Q: What is the target, and where is the site?

A: It is a nucleotidyltransferase family protein from Runella, possibly a single domain. The site spans a loop, the start of a helix and nearby strands. The structures and binding effects discussed here may be plausible, but all are computed and none is measured.

Q: Here is the target: MNESIIQFFLSVCQKLDDLKLPYMLTGSAAMNYYSVIRTTQDLDIVLELREEELEDFLRAFPNHYFHEPSIVTEIKLKGMFNLIDFSTGYKIDFILRKNSEYAKTAFIRRWLSEDFGAPVWVISLEDLLLAKLLWIQQIYSDRQANDIQQLITADTIDREYLQFWINKLNINTYTIKL

And the starting 73-residue minibinder: MPSYAELRRAIEKMIAEVKSSDDPYKDKILAYLEKLLELVDSGSDPEVIVRVLKAIFKNYFGDSSALRDFLRN

Predicted complex (target, then binder):
């Protein structure tokens, strides 16, 4: 990632920490963290946010665009909303953490990285793999399958954990060798 | 990519339309549109301005070819 998107991202993480809102980095930026891929402007954060915390959350982002009318509904539905930073045009998608057994497990397994120049909570490699596998259940693509093949080569992967959730969530792995 | 003059005209037209409407989110929409005029006047990146304009249009005025027509005219 280039310096300006890293600084934007770190500023957002600091604001979440100041508000005591649990989060983890996921999506394409987490892909870059675990492997060498092209720079992305897409930032995806899984967030725990309650309705009563929303007003303080919005106040922490005064130079950002939100579609505020939908956020309360998204919190209730465990959906998503985004912000756009007026100064850079960078966007963050905030994904509300779902209440399923799997989503809670993945969130507990998040870990604190020091590699960004400040502490950042990041999805585990195994849960990033599972998230991508769940995505391709809806829309399969060779690109997504190749991303998974790149990630699975890491020596540190807990393959028993992966297999457990693949079975429990009834994930179709297609031709991907896990 | 629209010129700054085209962006200003588009934003000013949207402001006028919102002011004359009964939209329950009128004040919030106007605040965002005024912020976009500030970005135009300061010479901010047109891609940032267009991205936010598209988001406002989609969220408050519907997803449509109207945004395409609006940005062309």
């Amino acid at each position: 990632m280039n310096e300006s998107i890293i600084q934007f991202f770190l500023s957002v993480c600091q604001k979440l920490d100041d508000l005591k809102l649990p989060y983890m980095l996921t999506g394409s930026a987490a892909m870059n963290y675990y492997s060498v891929i092209r720079t992305t402007q897409d930032l995806d954060i899984v967030l725990e946010l309650r309705e009563e915390e929303l007003e303080d959350f919005l106040r922490a982002f005064p130079n950002h665009y939100f579609h505020e009318p939908s956020i309360v509904t998204e919190i209730k539905l465990k959906g998503m909303f985004n912000l756009i930073d007026f100064s850079t045009g960078y966007k963050i998608d905030f994904i509300l953490r779902k209440n399923s057994e799997y989503a809670k497990t993945a969130f507990i397994r998040r870990w604190l990285s020091e590699d960004f120049g400040a502490p950042v909570w990041v999805i585990s490699l195994e849960d990033l793999l599972l998230a991508k596998l769940l995505w391709i259940q809806q829309i399969y693509s060779d690109r997504q399958a190749n991303d998974i093949q790149q990630l699975i080569t890491a020596d540190t992967i807990d393959r028993e954990y992966l297999q457990f959730w693949i079975n429990k969530l009834n994930i179709n792995t297609y031709t991907i060798k896990l | 990519m629209p010129s700054y003059a085209e962006l200003r005209r588009a934003i000013e037209k949207m402001i006028a339309e919102v002011k004359s409407s009964d939209d329950p989110y009128k004040d919030k929409i106007l605040a965002y549109l005024e912020k976009l005029l500030e970005l135009v006047d300061s010479g901010s990146d047109p891609e940032v301005i267009v991205r936010v304009l598209k988001a406002i249009f989609k969220n408050y005025f519907g997803d449509s070819s109207a945004l395409r027509d609006f940005l062309r005219n």

Call the best design so far the template. Is the binder's combination of Lys35Tyr, Val48His and Tyr60Val neutral for binding?

A: Lys35 hydrogen-bonds to target Asn63 and touches Phe86, Val48 meets target Phe86, Thr88 and Gly89, and Tyr60 rests on target His67 and Pro69. The prediction is that it is highly detrimental. No reliable binding arrangement emerges, and the three mutations cannot be judged separately.

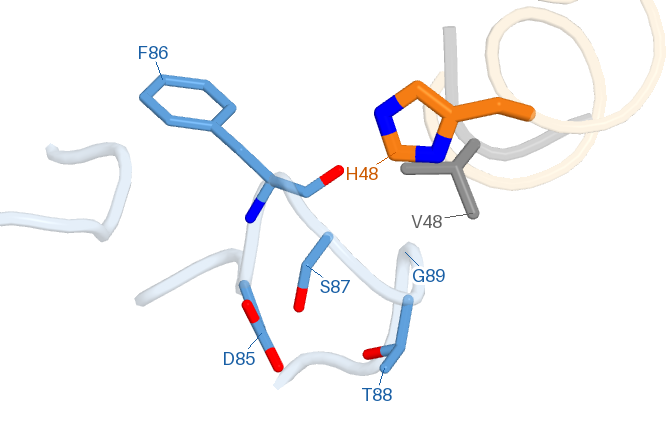
Val48His near target Phe86, Thr88 and Gly89, with the old side chain gray, the new one orange and the target's residues blue. Only one of the repeated predictions is pictured each time, with dashes for its possible hydrogen bonds; the description keeps to bonds found in a majority of the models.

Q: Do Tyr25Met, Lys28Arg and Leu39Glu tend to improve or spoil binding?

A: Tyr25 touches target Pro69, Lys28 forms a salt bridge with target Glu68, and Leu39 lies against target Phe86. They are predicted to spoil it badly, leaving the complex uncertain. Arginine keeps its position's charge, but glutamate may be a poor neighbor for an aromatic ring.

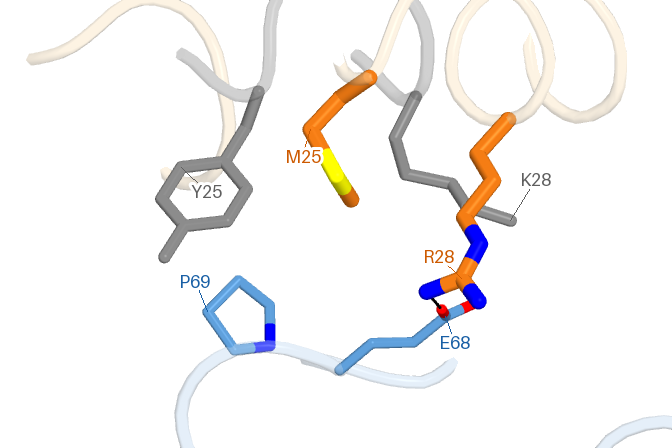
Lys28Arg and Tyr25Met beside target Glu68 and Pro69.

Q: If the template acquires Tyr32Phe, Val52Met and Asn59Arg, which way does binding move?

A: Tyr32 contacts target Tyr65 and Phe86 and hydrogen-bonds to the Phe66 backbone. Val52 sits against target Tyr65, Ile84 and Phe86, while Asn59 hydrogen-bonds to target Tyr65 and touches His67. Predicted binding moves sharply downward, with no dependable fit. Disturbing three neighbors of target Tyr65 may be too much.

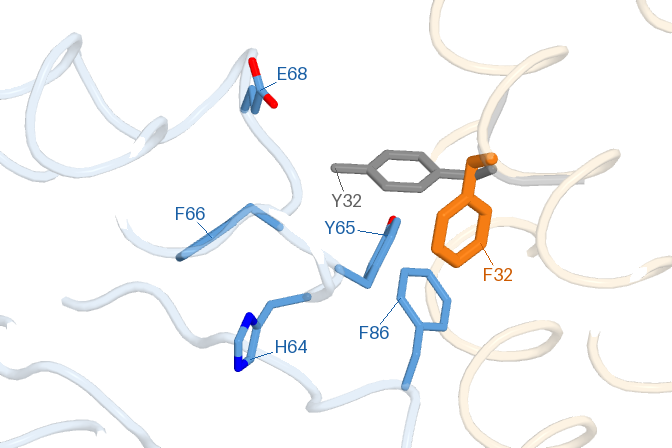
Tyr32Phe overlaid on the template's pose, near target Tyr65, Phe66 and Phe86.

Q: Is Leu36Tyr a neutral change?

A: Leu36 only grazes target Phe86. The change is predicted to be very harmful, and the binder's placement becomes unclear. So faint a contact doesn't explain that; perhaps leucine supports the binder's own helix packing.

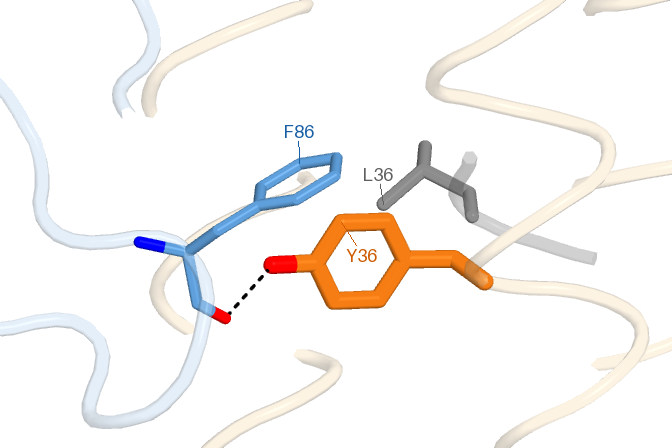
Leu36Tyr beside target Phe86.

Q: Would Tyr32Phe, Asn59Glu and Tyr60Leu help or hurt?

A: Tyr32 and Asn59 flank target Tyr65, each making a hydrogen bond to the target, and Tyr60 covers target His67 and Pro69. They are expected to hurt, with no trustworthy pose. Losing a hydroxyl, lengthening a polar side chain or removing a ring could each contribute.

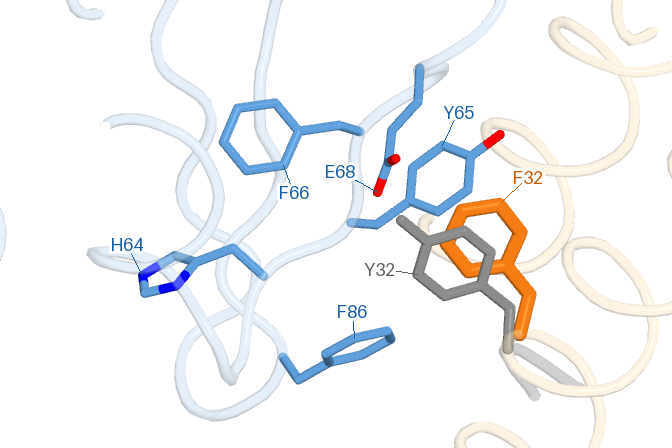
Tyr32Phe superimposed on the template's pose, with target Tyr65, Phe66 and Phe86.

Q: Where does Tyr32Trp alone send binding?

A: Tyr32, in the second helix, touches target Tyr65 and Phe86 and bonds to the Phe66 backbone. The prediction is upward, and this design becomes the template. Trp32 lies against target His64, Tyr65, Phe66 and Phe86. Its broader ring apparently outweighs the lost hydrogen bond and three other losses: binder Lys28's salt bridge, Lys35's bond to target Asn63, and Tyr60's contact with target Pro69.

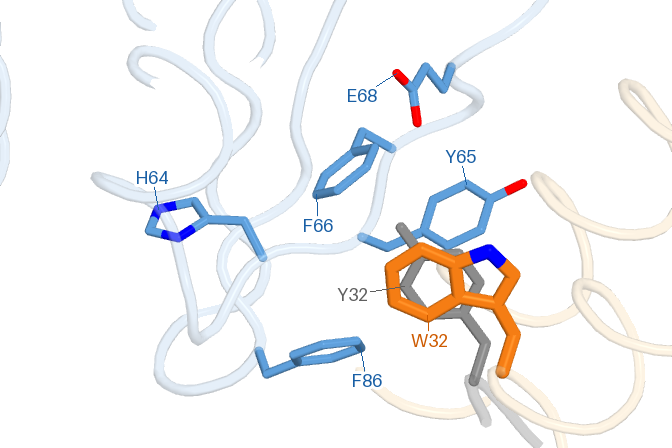
Tyr32Trp among target His64, Tyr65, Phe66 and Phe86.

Q: Is Ile56Val neutral?

A: Ile56, in the third helix, leans on target Tyr65. The predicted effect is strongly detrimental, with no well-defined complex. Valine is just one carbon smaller, which suggests that close packing matters here.

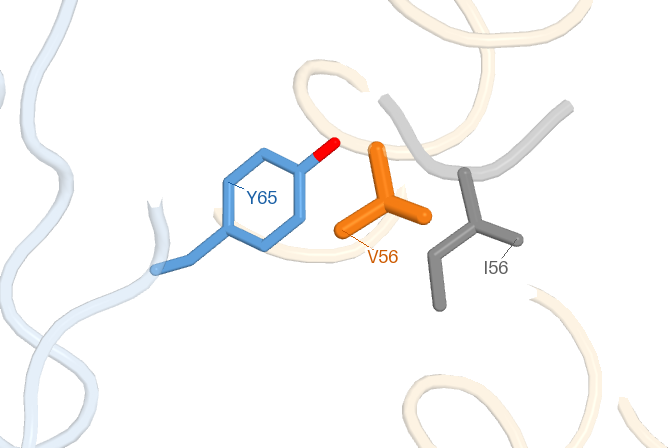
Ile56Val next to target Tyr65.

Q: Do Val52Tyr, Ile56Trp and Tyr60Leu improve binding or spoil it?

A: Val52 touches target Tyr65 and Phe86, Ile56 also meets target Tyr65, and Tyr60 meets target His67. The prediction is far worse, without a credible arrangement. Two large rings may overcrowd the space beside target Tyr65, though the loss of binder Tyr60 could also matter.

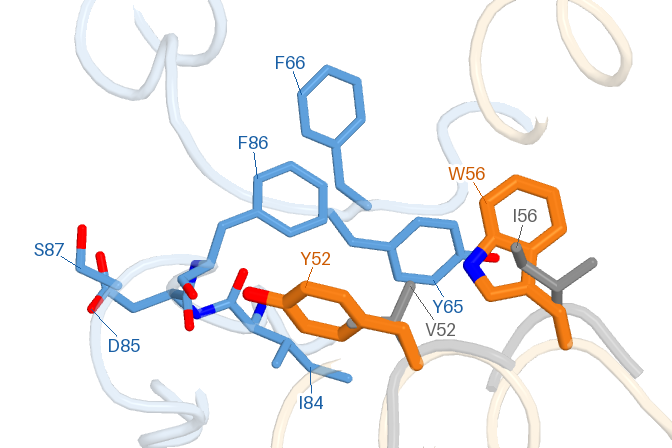
Val52Tyr and Ile56Trp overlaid on the template's pose, near target Tyr65, Ile84 and Phe86.

Q: Suppose the template takes Leu36Asp, Ala55Pro and Asn59Arg. Which direction?

A: Leu36 brushes target Phe86, Ala55 touches target Tyr65, and Asn59 bonds to that tyrosine and contacts target His67. Steeply downward, by prediction, and the fit is unresolved. Proline tends to break helices, and aspartate puts charge in a formerly hydrophobic spot, so the fold itself may suffer.

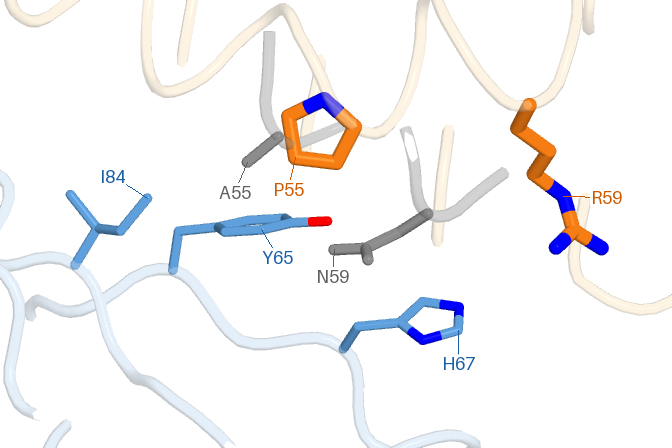
Ala55Pro and Asn59Arg placed on the template's pose, beside target Tyr65 and His67.

Q: Are Lys28Arg, Lys35Thr and Tyr60Asn neutral together?

A: Lys28 now just skims target Pro69, Lys35 rests on target Phe86, and Tyr60 on target His67. They are computed to be very damaging, and no convincing complex forms. The shorter threonine and asparagine may fail to reach those two target rings.

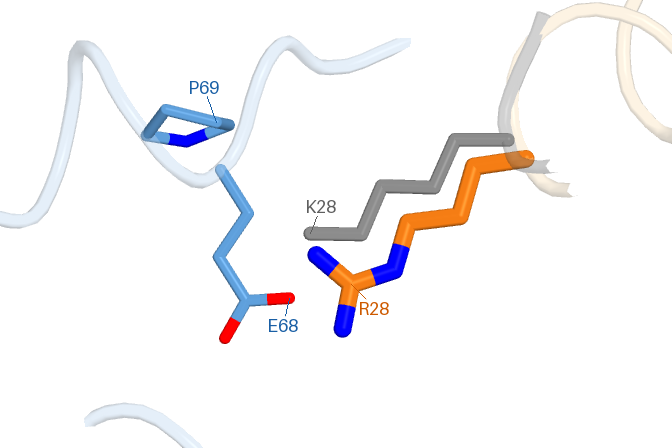
Lys28Arg superimposed on the template's pose, near target Glu68 and Pro69.

Q: Do Ser42Glu, Arg51Lys and Leu71Phe tend to help or harm?

A: Ser42 and Leu71 have no consistent target contact. Arg51 touches target Gly89 and hydrogen-bonds to its backbone and to target Gln41. They are predicted to help, and all three enter the template. Lys51 keeps the backbone bond, drops the other and reaches target Ile84, while binder Lys28 regains its salt bridge with target Glu68. Glu42 and Phe71 stay off the interface but might steady the fold. No single mutation can take the credit.

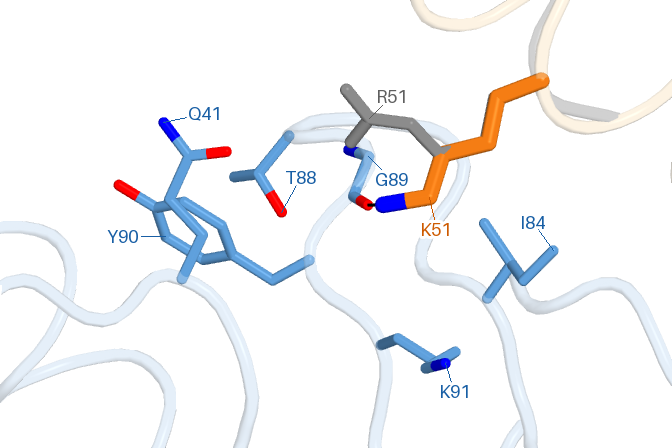
Arg51Lys near target Gln41, Ile84 and Gly89.

Q: Which way would Trp32Val, Leu36Trp and Ile56His move binding?

A: Trp32 spans target His64, Tyr65, Phe66 and Phe86, Leu36 is at the fringe of target Phe86, and Ile56 abuts target Tyr65. Far downward is the prediction, with no secure placement. Valine probably cannot cover that aromatic patch, and the other two mutations may disrupt nearby packing.

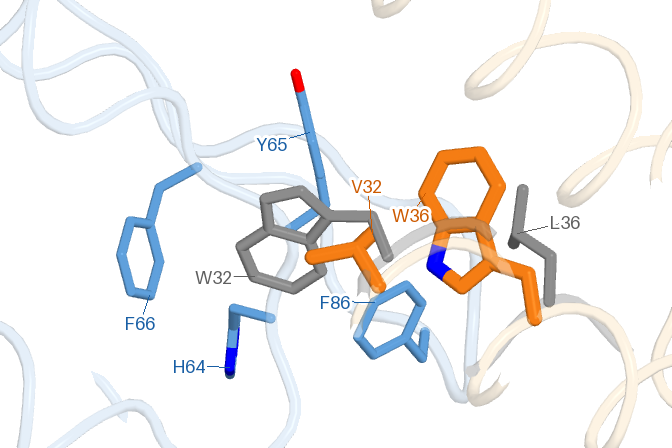
Trp32Val and Leu36Trp overlaid on the template's pose, with target His64, Tyr65, Phe66 and Phe86.

Q: Is the set Val48Tyr, Val52Trp and Tyr60His neutral?

A: Val48 contacts target Phe86 and Gly89, Val52 target Tyr65 and Phe86, and Tyr60 target His67. No, it is predicted to be severely detrimental, leaving the pose in doubt. Bulky rings replacing both valines might hold the third helix away from the target.

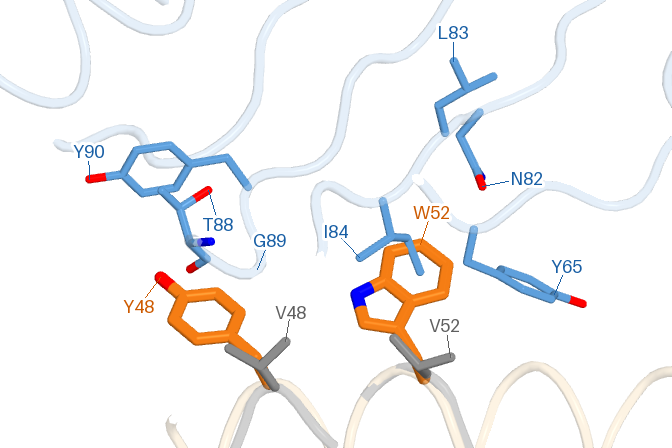
Val48Tyr and Val52Trp placed on the template's pose, near target Tyr65, Ile84 and Gly89.

Q: Would Lys28Ile, Leu39Asn and Tyr60Arg improve or spoil binding?

A: Lys28 pairs with target Glu68, Leu39 touches target Phe86, and Tyr60 touches target His67. They are expected to spoil it greatly, and no reliable complex appears. Isoleucine cannot form a salt bridge and asparagine offers little hydrophobic surface, but the cause isn't isolated.

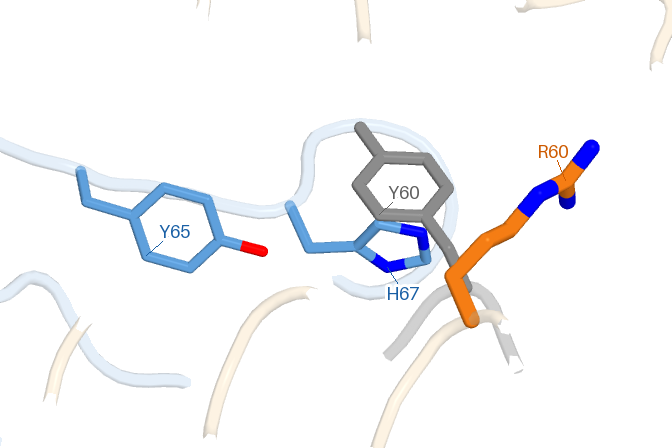
Tyr60Arg beside target Tyr65 and His67.

Q: If the template gains Val48Met, Ala55Phe and Asn59Asp, where does binding go?

A: Val48 meets target Phe86 and Gly89, Ala55 meets target Tyr65, and Asn59 bonds to that tyrosine and touches target His67. Upward, in the prediction, so all three are carried forward. Met48 and Asp59 preserve those contacts, while Phe55 extends across target Tyr65, Ile84 and Lys91. Target Ile84 also trades its contact with binder Lys51 for one with Val52. The new ring plausibly fills spare room, though it is never tried alone.

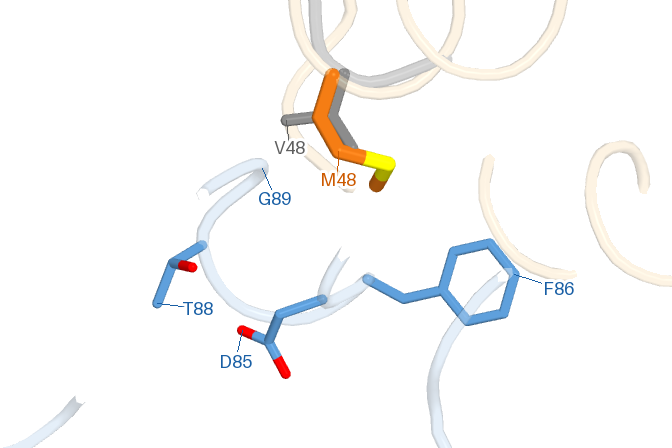
Val48Met near target Phe86, Thr88 and Gly89.

Q: Is Tyr60Phe neutral?

A: Tyr60 lies against target His67. The change is predicted to be highly detrimental, with no dependable pose, so the template stays. Only a hydroxyl is removed, and it has no evident hydrogen bond to the target, so the contacts don't explain this.

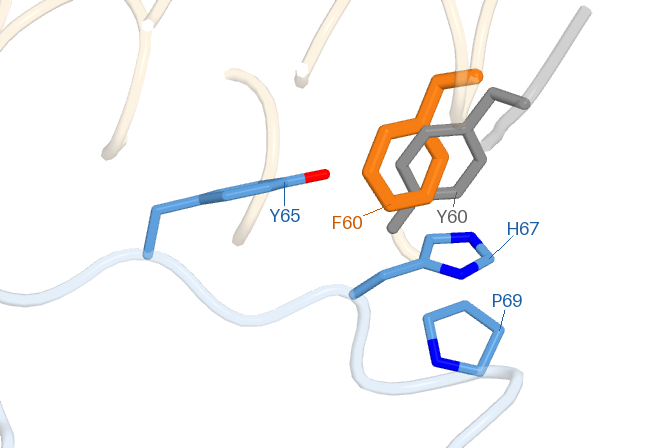
Tyr60Phe with target Tyr65, His67 and Pro69.

Q: Which design is best overall?

A: The one combining Tyr32Trp, Ser42Glu, Val48Met, Arg51Lys, Ala55Phe, Asn59Asp and Leu71Phe. It is predicted to bind far better than the start, with a confidently modelled interface.

Its sequence is: MPSYAELRRAIEKMIAEVKSSDDPYKDKILAWLEKLLELVDEGSDPEMIVKVLKFIFKDYFGDSSALRDFFRN

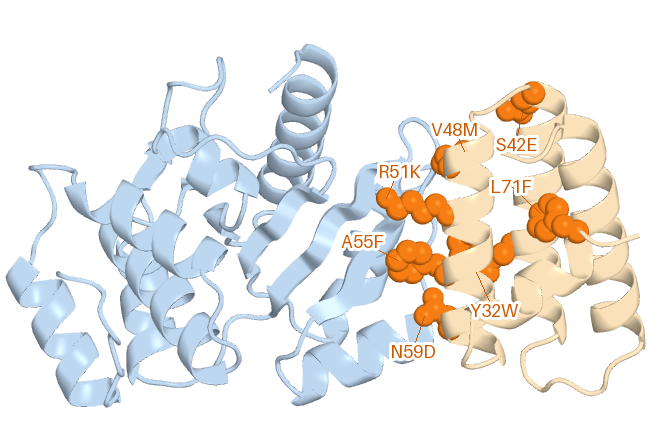
The final complex, with the target pale blue, the binder pale orange and side chains that differ from the start as orange spheres.

Q: What does this target want from a binder?

A: The predictions favor close hydrophobic packing around target Tyr65, Ile84 and Phe86. On the binder, the clearest single gain is tryptophan at 32. Compact Val52 and Ile56 sit alongside Phe55, while Met48, Leu39 and Lys35 surround target Phe86. At the edges, the favored design has Lys51 bonding to the target Gly89 backbone, short polar Asp59 bonding to target Tyr65, Tyr25 on target Pro69 and Tyr60 on target His67.

The predictions argue against shrinking binder Ile56, swapping Leu36 for tyrosine or replacing Tyr60, even with phenylalanine. Large rings at binder 48 and 52, polar residues at 39, arginine at 59 and proline at 55 also look unfavorable, though that evidence comes only from combined mutations.